The target is a cyanophage baseplate Pam3 plug gp18 domain-containing protein from Acetobacteraceae, or possibly one domain of it: MIQIPLIPTPSQTMNVVLNQQSYRLDLYQRSTGLYLNLWRNSAMIVSGALCQNKNPIIHASYLGIGGDLLFIDTLGNDDPRYDGLGSRFILVFIAAGEKQ

The starting binder is a nanobody of 123 residues: QVQLVESGGGLVQAGGSLRLSCAASGSISSINIMGWYRQAPGKERELVAAITSSGSSLYADSVKGRFTISRDNAKNTVYLQMNSLKPEDTAVYYCNFLNIAYRGGPVAADRYWGKGTPVTVSS

In silico complex, binder last:
């Protein structure tokens, strides 16, 4: 299980390494919530997924990512918002078959 | 389980400083959040500061610029350096530990509390 570092801005894009493979991750705030895109190479494999507290973002093992992304509210049970990213709202990756 | 041992409270004059410590022991995951909450008489418990195991911190607005949270991951210990103390900082300060664990099922976010450490700031 790893934490993906974030900054508290309405929009950000970063490269992340998940299960030894590189991805591009977009996060963007809308009035309806925080949304995530995930890119592998030049293909968007996850498009506009709504980010919710403790709810896996990817859901689909057929994408070959070998795990899932989810947000944790460290202070309560709210869905993530841009102004708390990286501190109140942390993004974690949990590899498939990982035990803690 | 996680156990918390707090220290460092007491009585101090306004403008003074105190340093709180809280050591965690037990079943500690690699992703955890340590922090401090406080409760003044007749008030609800409120966040003071928190820090993730990766070193990201957040502060209540009322303490920004005066308090500094830090941690020693090797000792699983969080520190709160409280400077420029004011009478309104008078409260019982509680260590808080959030353990993010995965055991092959849903992610568990287990929260633990210390016994509390009184801080009194006299004018």

Residues are numbered sequentially along each chain, without an antibody numbering scheme. Every structure here, and every verdict on binding, comes from computation rather than measurement.

The site combines the target's N-terminus, strand residues such as Ile72, Val92 and Ile94, and loops around Thr74 and Gly86. The nanobody meets it with all three CDR loops and its framework residue Leu47. Each round alters the template, the best design so far, and is compared with it. Substituted residues always belong to the binder.

## Round 1: position 104

Problem: Should serine in place of Gly104 be prioritized?

Solution: No, predicted binding falls. This CDR3 glycine has no steady target contact, yet the variant cannot be placed confidently. Contacts do not explain the loss, though the loop may need glycine's flexibility.

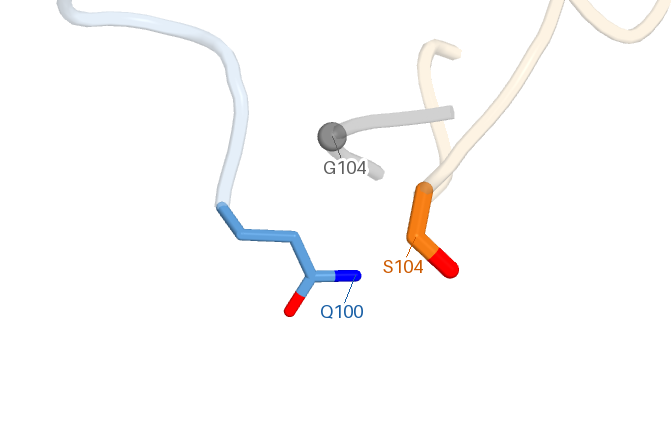
Serine in place of Gly104 near target Gln100, with the old side chain gray, the new one orange and target residues blue. The close-ups each come from a single predicted structure, whose polar contacts are dashed; the text follows the consensus of the predictions, so the two can differ.

## Round 2: positions 52 and 54

Problem: Characterise the effect of lysine in place of Thr52 together with asparagine in place of Ser54.

Solution: Strongly unfavourable, by prediction. In the template's CDR2, Thr52 grazes target Gln3, Gly86, Ser87 and Ile90, while Ser54 hydrogen-bonds to target Gln3. The variant has no reliable pose. Lysine may crowd the site or the bond may be lost, but the two effects cannot be separated.

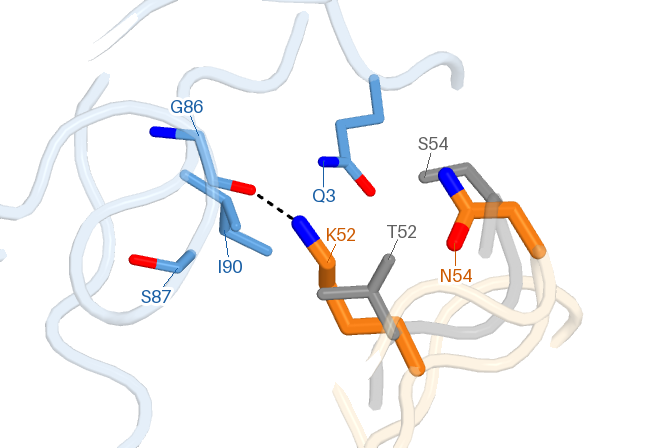
Lysine in place of Thr52 and asparagine in place of Ser54, with target Gln3, Gly86, Ser87 and Ile90.

## Round 3: position 58

Problem: What is the expected outcome of tyrosine in place of Leu58?

Solution: Probably diminished binding. This CDR2 leucine rests against target Ser87 and Arg88, and with tyrosine the docking becomes uncertain. The aromatic ring may be too bulky.

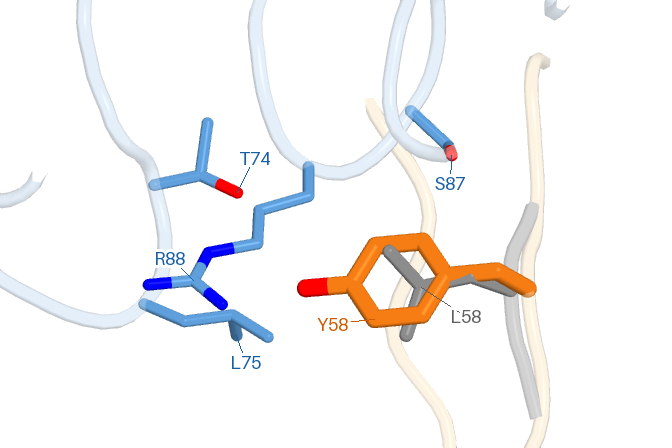
Tyrosine in place of Leu58, laid onto the template's pose, with target Thr74, Leu75, Ser87 and Arg88.

## Round 4: position 31

Problem: Is asparagine in place of Ile31 a gain-of-affinity substitution?

Solution: No, it reduces predicted affinity. Ile31, in CDR1, nestles against target Met1, Ile2, Gln3 and Val92. No dependable complex emerges with asparagine, whose amide plausibly suits this largely hydrophobic patch poorly.

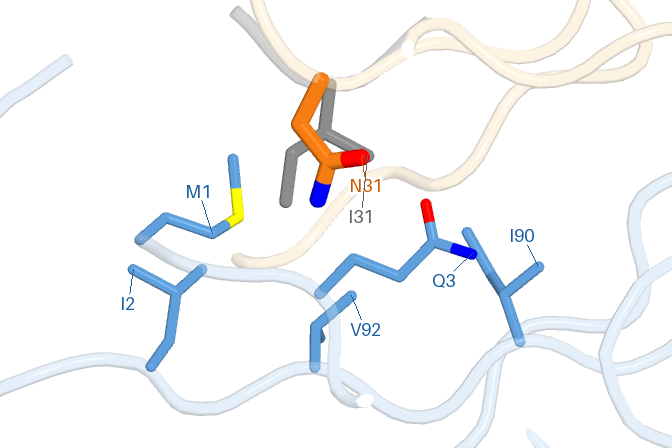
Asparagine in place of Ile31, laid onto the template's pose, with target Met1, Ile2, Gln3 and Val92.

## Round 5: position 31

Problem: Does threonine in place of Ile31 deserve priority?

Solution: No, computed binding falls sharply, and the pose is again unresolved. Threonine keeps isoleucine's branch at the beta carbon but is shorter and polar, so branching alone seems insufficient for this patch.

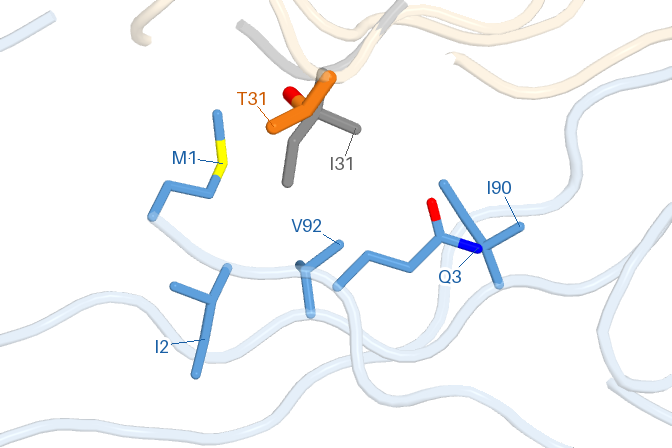
Threonine in place of Ile31, laid onto the template's pose, with target Met1, Ile2, Gln3 and Val92.

## Round 6: position 52

Problem: How does asparagine in place of Thr52 affect binding?

Solution: Favourably: modelled binding improves. Where threonine only brushes the target, asparagine hydrogen-bonds to the backbone of target Gly86. Its amide extends farther than threonine's hydroxyl, which probably brings the loop within reach. This variant becomes the template.

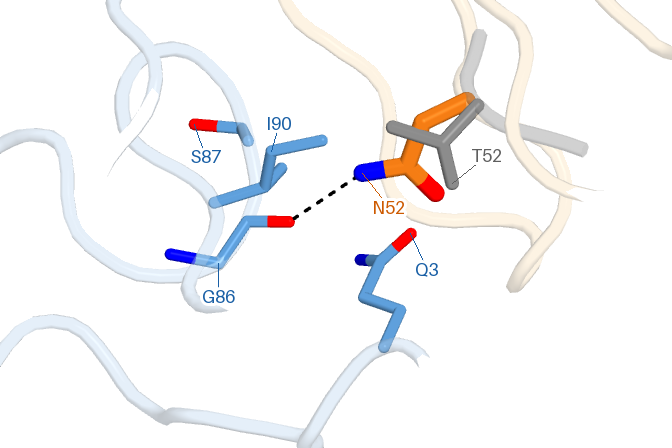
Asparagine in place of Thr52, with target Gln3, Gly86, Ser87 and Ile90.

## Round 7: position 98

Problem: What should we expect from phenylalanine in place of Leu98?

Solution: Probably much weaker binding. This CDR3 leucine lies against target Thr74, and the variant finds no convincing position on the target. Phenylalanine is also hydrophobic, so its size or flat shape is the likelier problem.

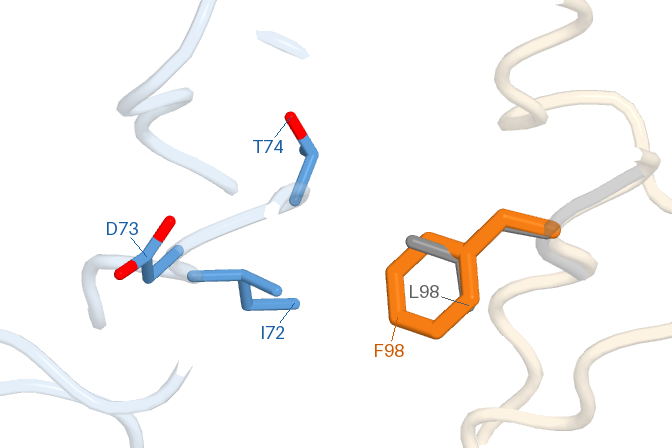
Phenylalanine in place of Leu98, with target Ile72, Asp73 and Thr74.

## Round 8: positions 53 and 100

Problem: Do glycine in place of Ser53 and glutamine in place of Ile100 together raise affinity?

Solution: No, predicted affinity drops steeply. Ser53 in CDR2 hardly meets target Gln3, whereas Ile100 in CDR3 packs against target Met1 and Ile72. The variant's placement is unreliable. A polar group on that hydrophobic surface could be costly, as could a looser CDR2, and neither is tested alone.

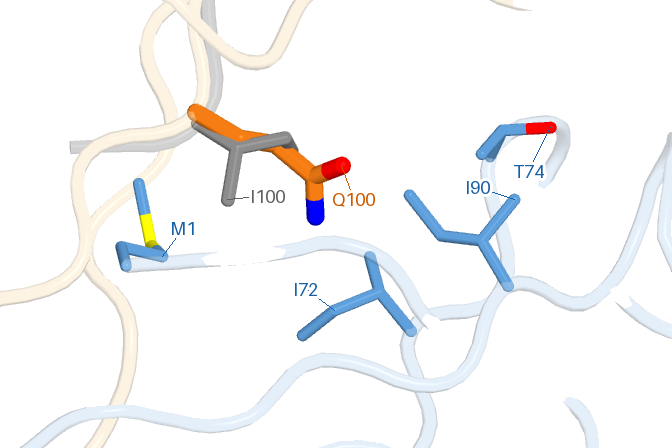
Glutamine in place of Ile100, laid onto the template's pose, with target Met1, Ile72, Thr74 and Ile90.

## Round 9: position 102

Problem: Is leucine in place of Tyr102 worth prioritizing?

Solution: Yes, predicted binding rises. In the template, this CDR3 tyrosine touches target Ile94 and Glu98 and shares a backbone-to-backbone hydrogen bond with target Gln100. Leucine keeps the packing but loses the bond, and binder Val107 leaves target Leu70. Lost contacts do not explain a gain, though the smaller side chain may fit more comfortably. Leu102 joins Asn52 in the template.

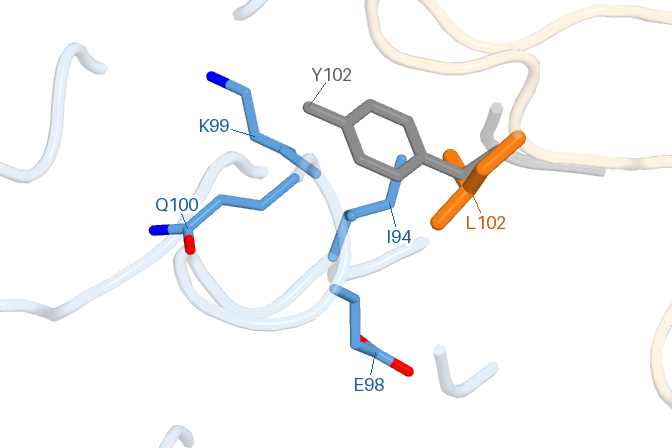
Leucine in place of Tyr102, with target Ile94, Glu98, Lys99 and Gln100.

## Round 10: position 31

Problem: Characterise the effect of leucine in place of Ile31.

Solution: Strongly unfavourable: computed binding suffers greatly. Leucine keeps target Met1 and Val92 but trades Ile2 and Gln3 for Ile90, while binder Val107 regains target Leu70. Taken with the asparagine and threonine results, this suggests that the patch needs isoleucine's shape as well as its hydrophobicity.

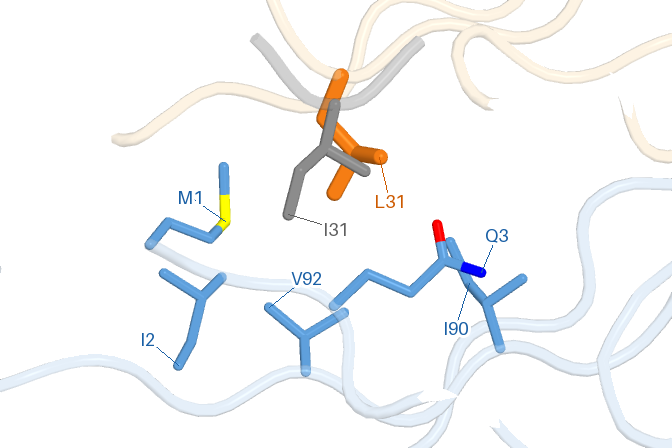
Leucine in place of Ile31, with target Met1, Ile2, Gln3, Ile90 and Val92.

## Round 11: positions 33 and 56

Problem: What is the expected outcome of valine in place of Ile33 with arginine in place of Ser56?

Solution: Probably improved binding. In CDR1, valine preserves the contact with target Thr74. In CDR2, serine hydrogen-bonds to the backbone of target Gly86 and touches Ser87, whereas the longer arginine lies along both and bonds to the backbone of target Leu6. Binder Ile31 loses target Val92. Arginine's reach may help, but neither substitution can be credited alone. Both enter the template.

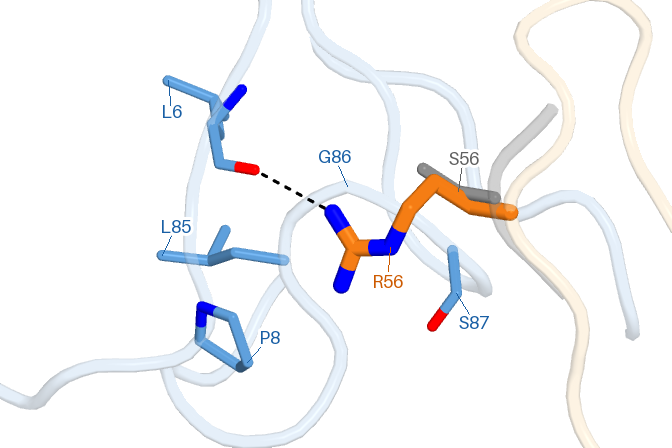
Arginine in place of Ser56, with target Leu6, Pro8, Leu85, Gly86 and Ser87.

## Round 12: position 52

Problem: Does threonine in place of Asn52 increase affinity?

Solution: No, this reversion lowers predicted affinity. Asparagine now hydrogen-bonds to the backbones of target Gly86 and Ser87, while threonine merely rests on Ser87. This agrees with round 6 and supports the inference that those bonds matter.

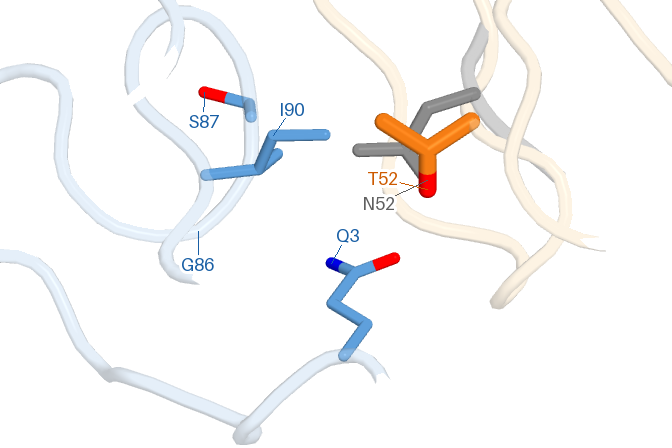
Threonine in place of Asn52, with target Gln3, Gly86, Ser87 and Ile90.

## Round 13: position 58

Problem: Should isoleucine in place of Leu58 be prioritized?

Solution: There is no particular reason to, as modelled binding is about the same. Both side chains contact target Leu75, Ser87 and Arg88, so the branch point seems to matter little here. The template keeps leucine.

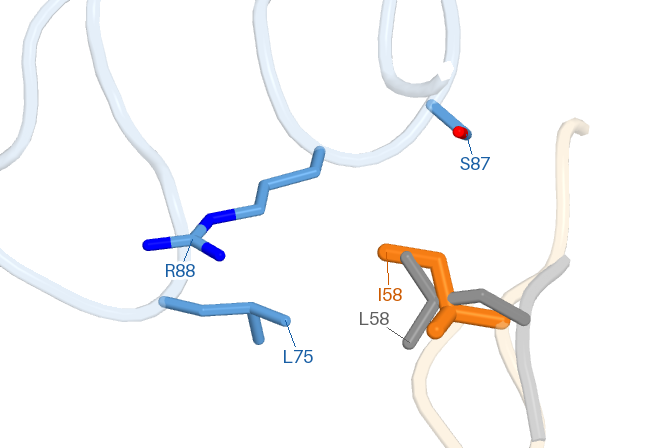
Isoleucine in place of Leu58, with target Leu75, Ser87 and Arg88.

## Round 14: position 58

Problem: What effect does valine in place of Leu58 have?

Solution: A neutral one: predicted binding is essentially unaltered, and leucine stays. Though a carbon smaller, valine still reaches target Leu75, Ser87 and Arg88. Given tyrosine's result, this spot appears to suit modest aliphatic side chains.

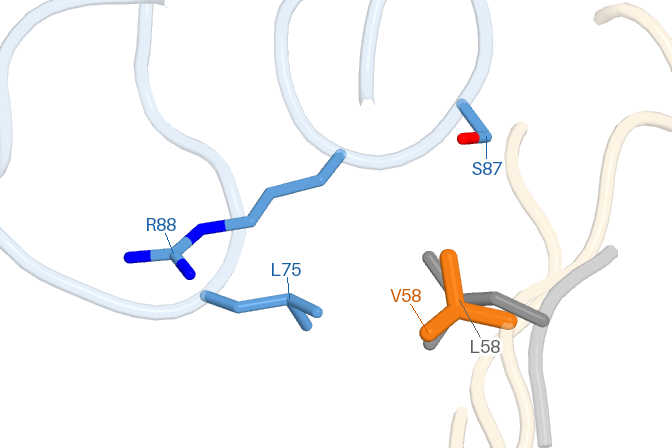
Valine in place of Leu58, with target Leu75, Ser87 and Arg88.

## Round 15: position 98

Problem: What outcome is expected from aspartate in place of Leu98?

Solution: Probably greatly diminished binding. Leucine's packing against target Thr74 gives way to a complex that cannot be modelled with confidence. Burying a charge may be costly and, since phenylalanine also fares badly, the position seems sensitive to both size and polarity.

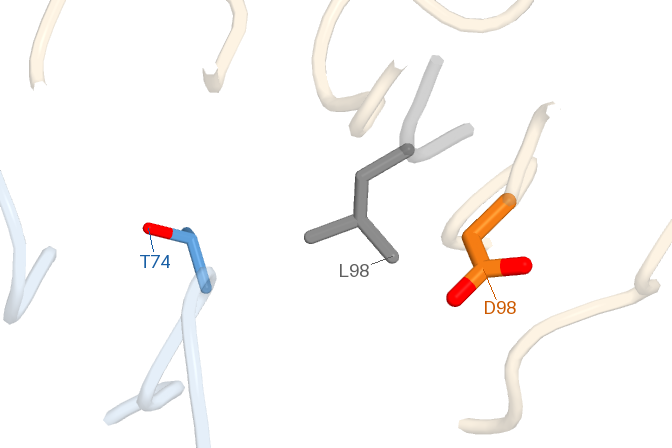
Aspartate in place of Leu98, with target Thr74.

## Round 16: positions 58 and 102

Problem: Is glycine in place of Leu58 with phenylalanine in place of Leu102 a gain-of-affinity pair?

Solution: No, computed affinity falls a long way, and no trustworthy pose remains. Glycine removes the side chain that meets target Leu75, Ser87 and Arg88, while phenylalanine restores a ring where leucine meets target Ile94 and Glu98. Either or both could be responsible.

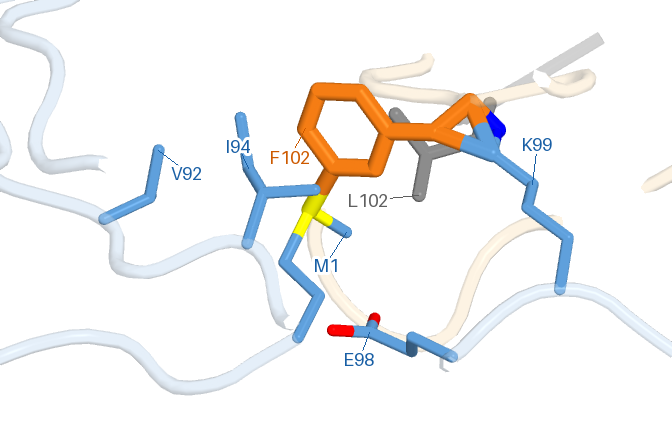
Phenylalanine in place of Leu102, with target Met1, Val92, Ile94, Glu98 and Lys99.

## What this target wants

The best design is the template from round 11: QVQLVESGGGLVQAGGSLRLSCAASGSISSINVMGWYRQAPGKERELVAAINSSGRSLYADSVKGRFTISRDNAKNTVYLQMNSLKPEDTAVYYCNFLNIALRGGPVAADRYWGKGTPVTVSS

It differs from the start by Val33, Asn52, Arg56 and Leu102. Its modelled interface is confident, and it is predicted to bind far better.

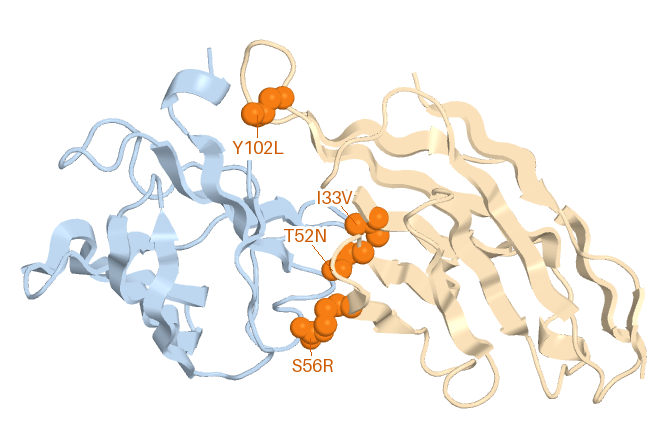
The final complex, with the target pale blue, the binder pale orange and side chains that differ from the start as orange spheres.

The predictions favor aliphatic side chains across much of the interface. Binder Ile31 against target Met1, Ile2 and Gln3, and binder Leu98 against target Thr74, outperform every replacement tried. Leucine is preferred to tyrosine at 102, beside target Ile94 and Glu98, while position 58 accepts leucine, isoleucine or valine. Binder Val33 on target Thr74, Leu47 on target Leu75, and Ile100 on target Met1 and Ile72 complete the packing, though none is tested alone.

The binder's polar groups serve by reaching the target's backbone: Asn52 bonds to Gly86 and Ser87, Arg56 to Leu6, and Arg111 to Thr74. Only the asparagine's benefit is isolated.

The predictions argue against aromatic rings at binder positions 58, 98 and 102, polar residues or even leucine at 31, aspartate at 98, and serine at 104. They favor compact, well-fitted hydrophobic side chains, supported by hydrogen bonds to the target's loops.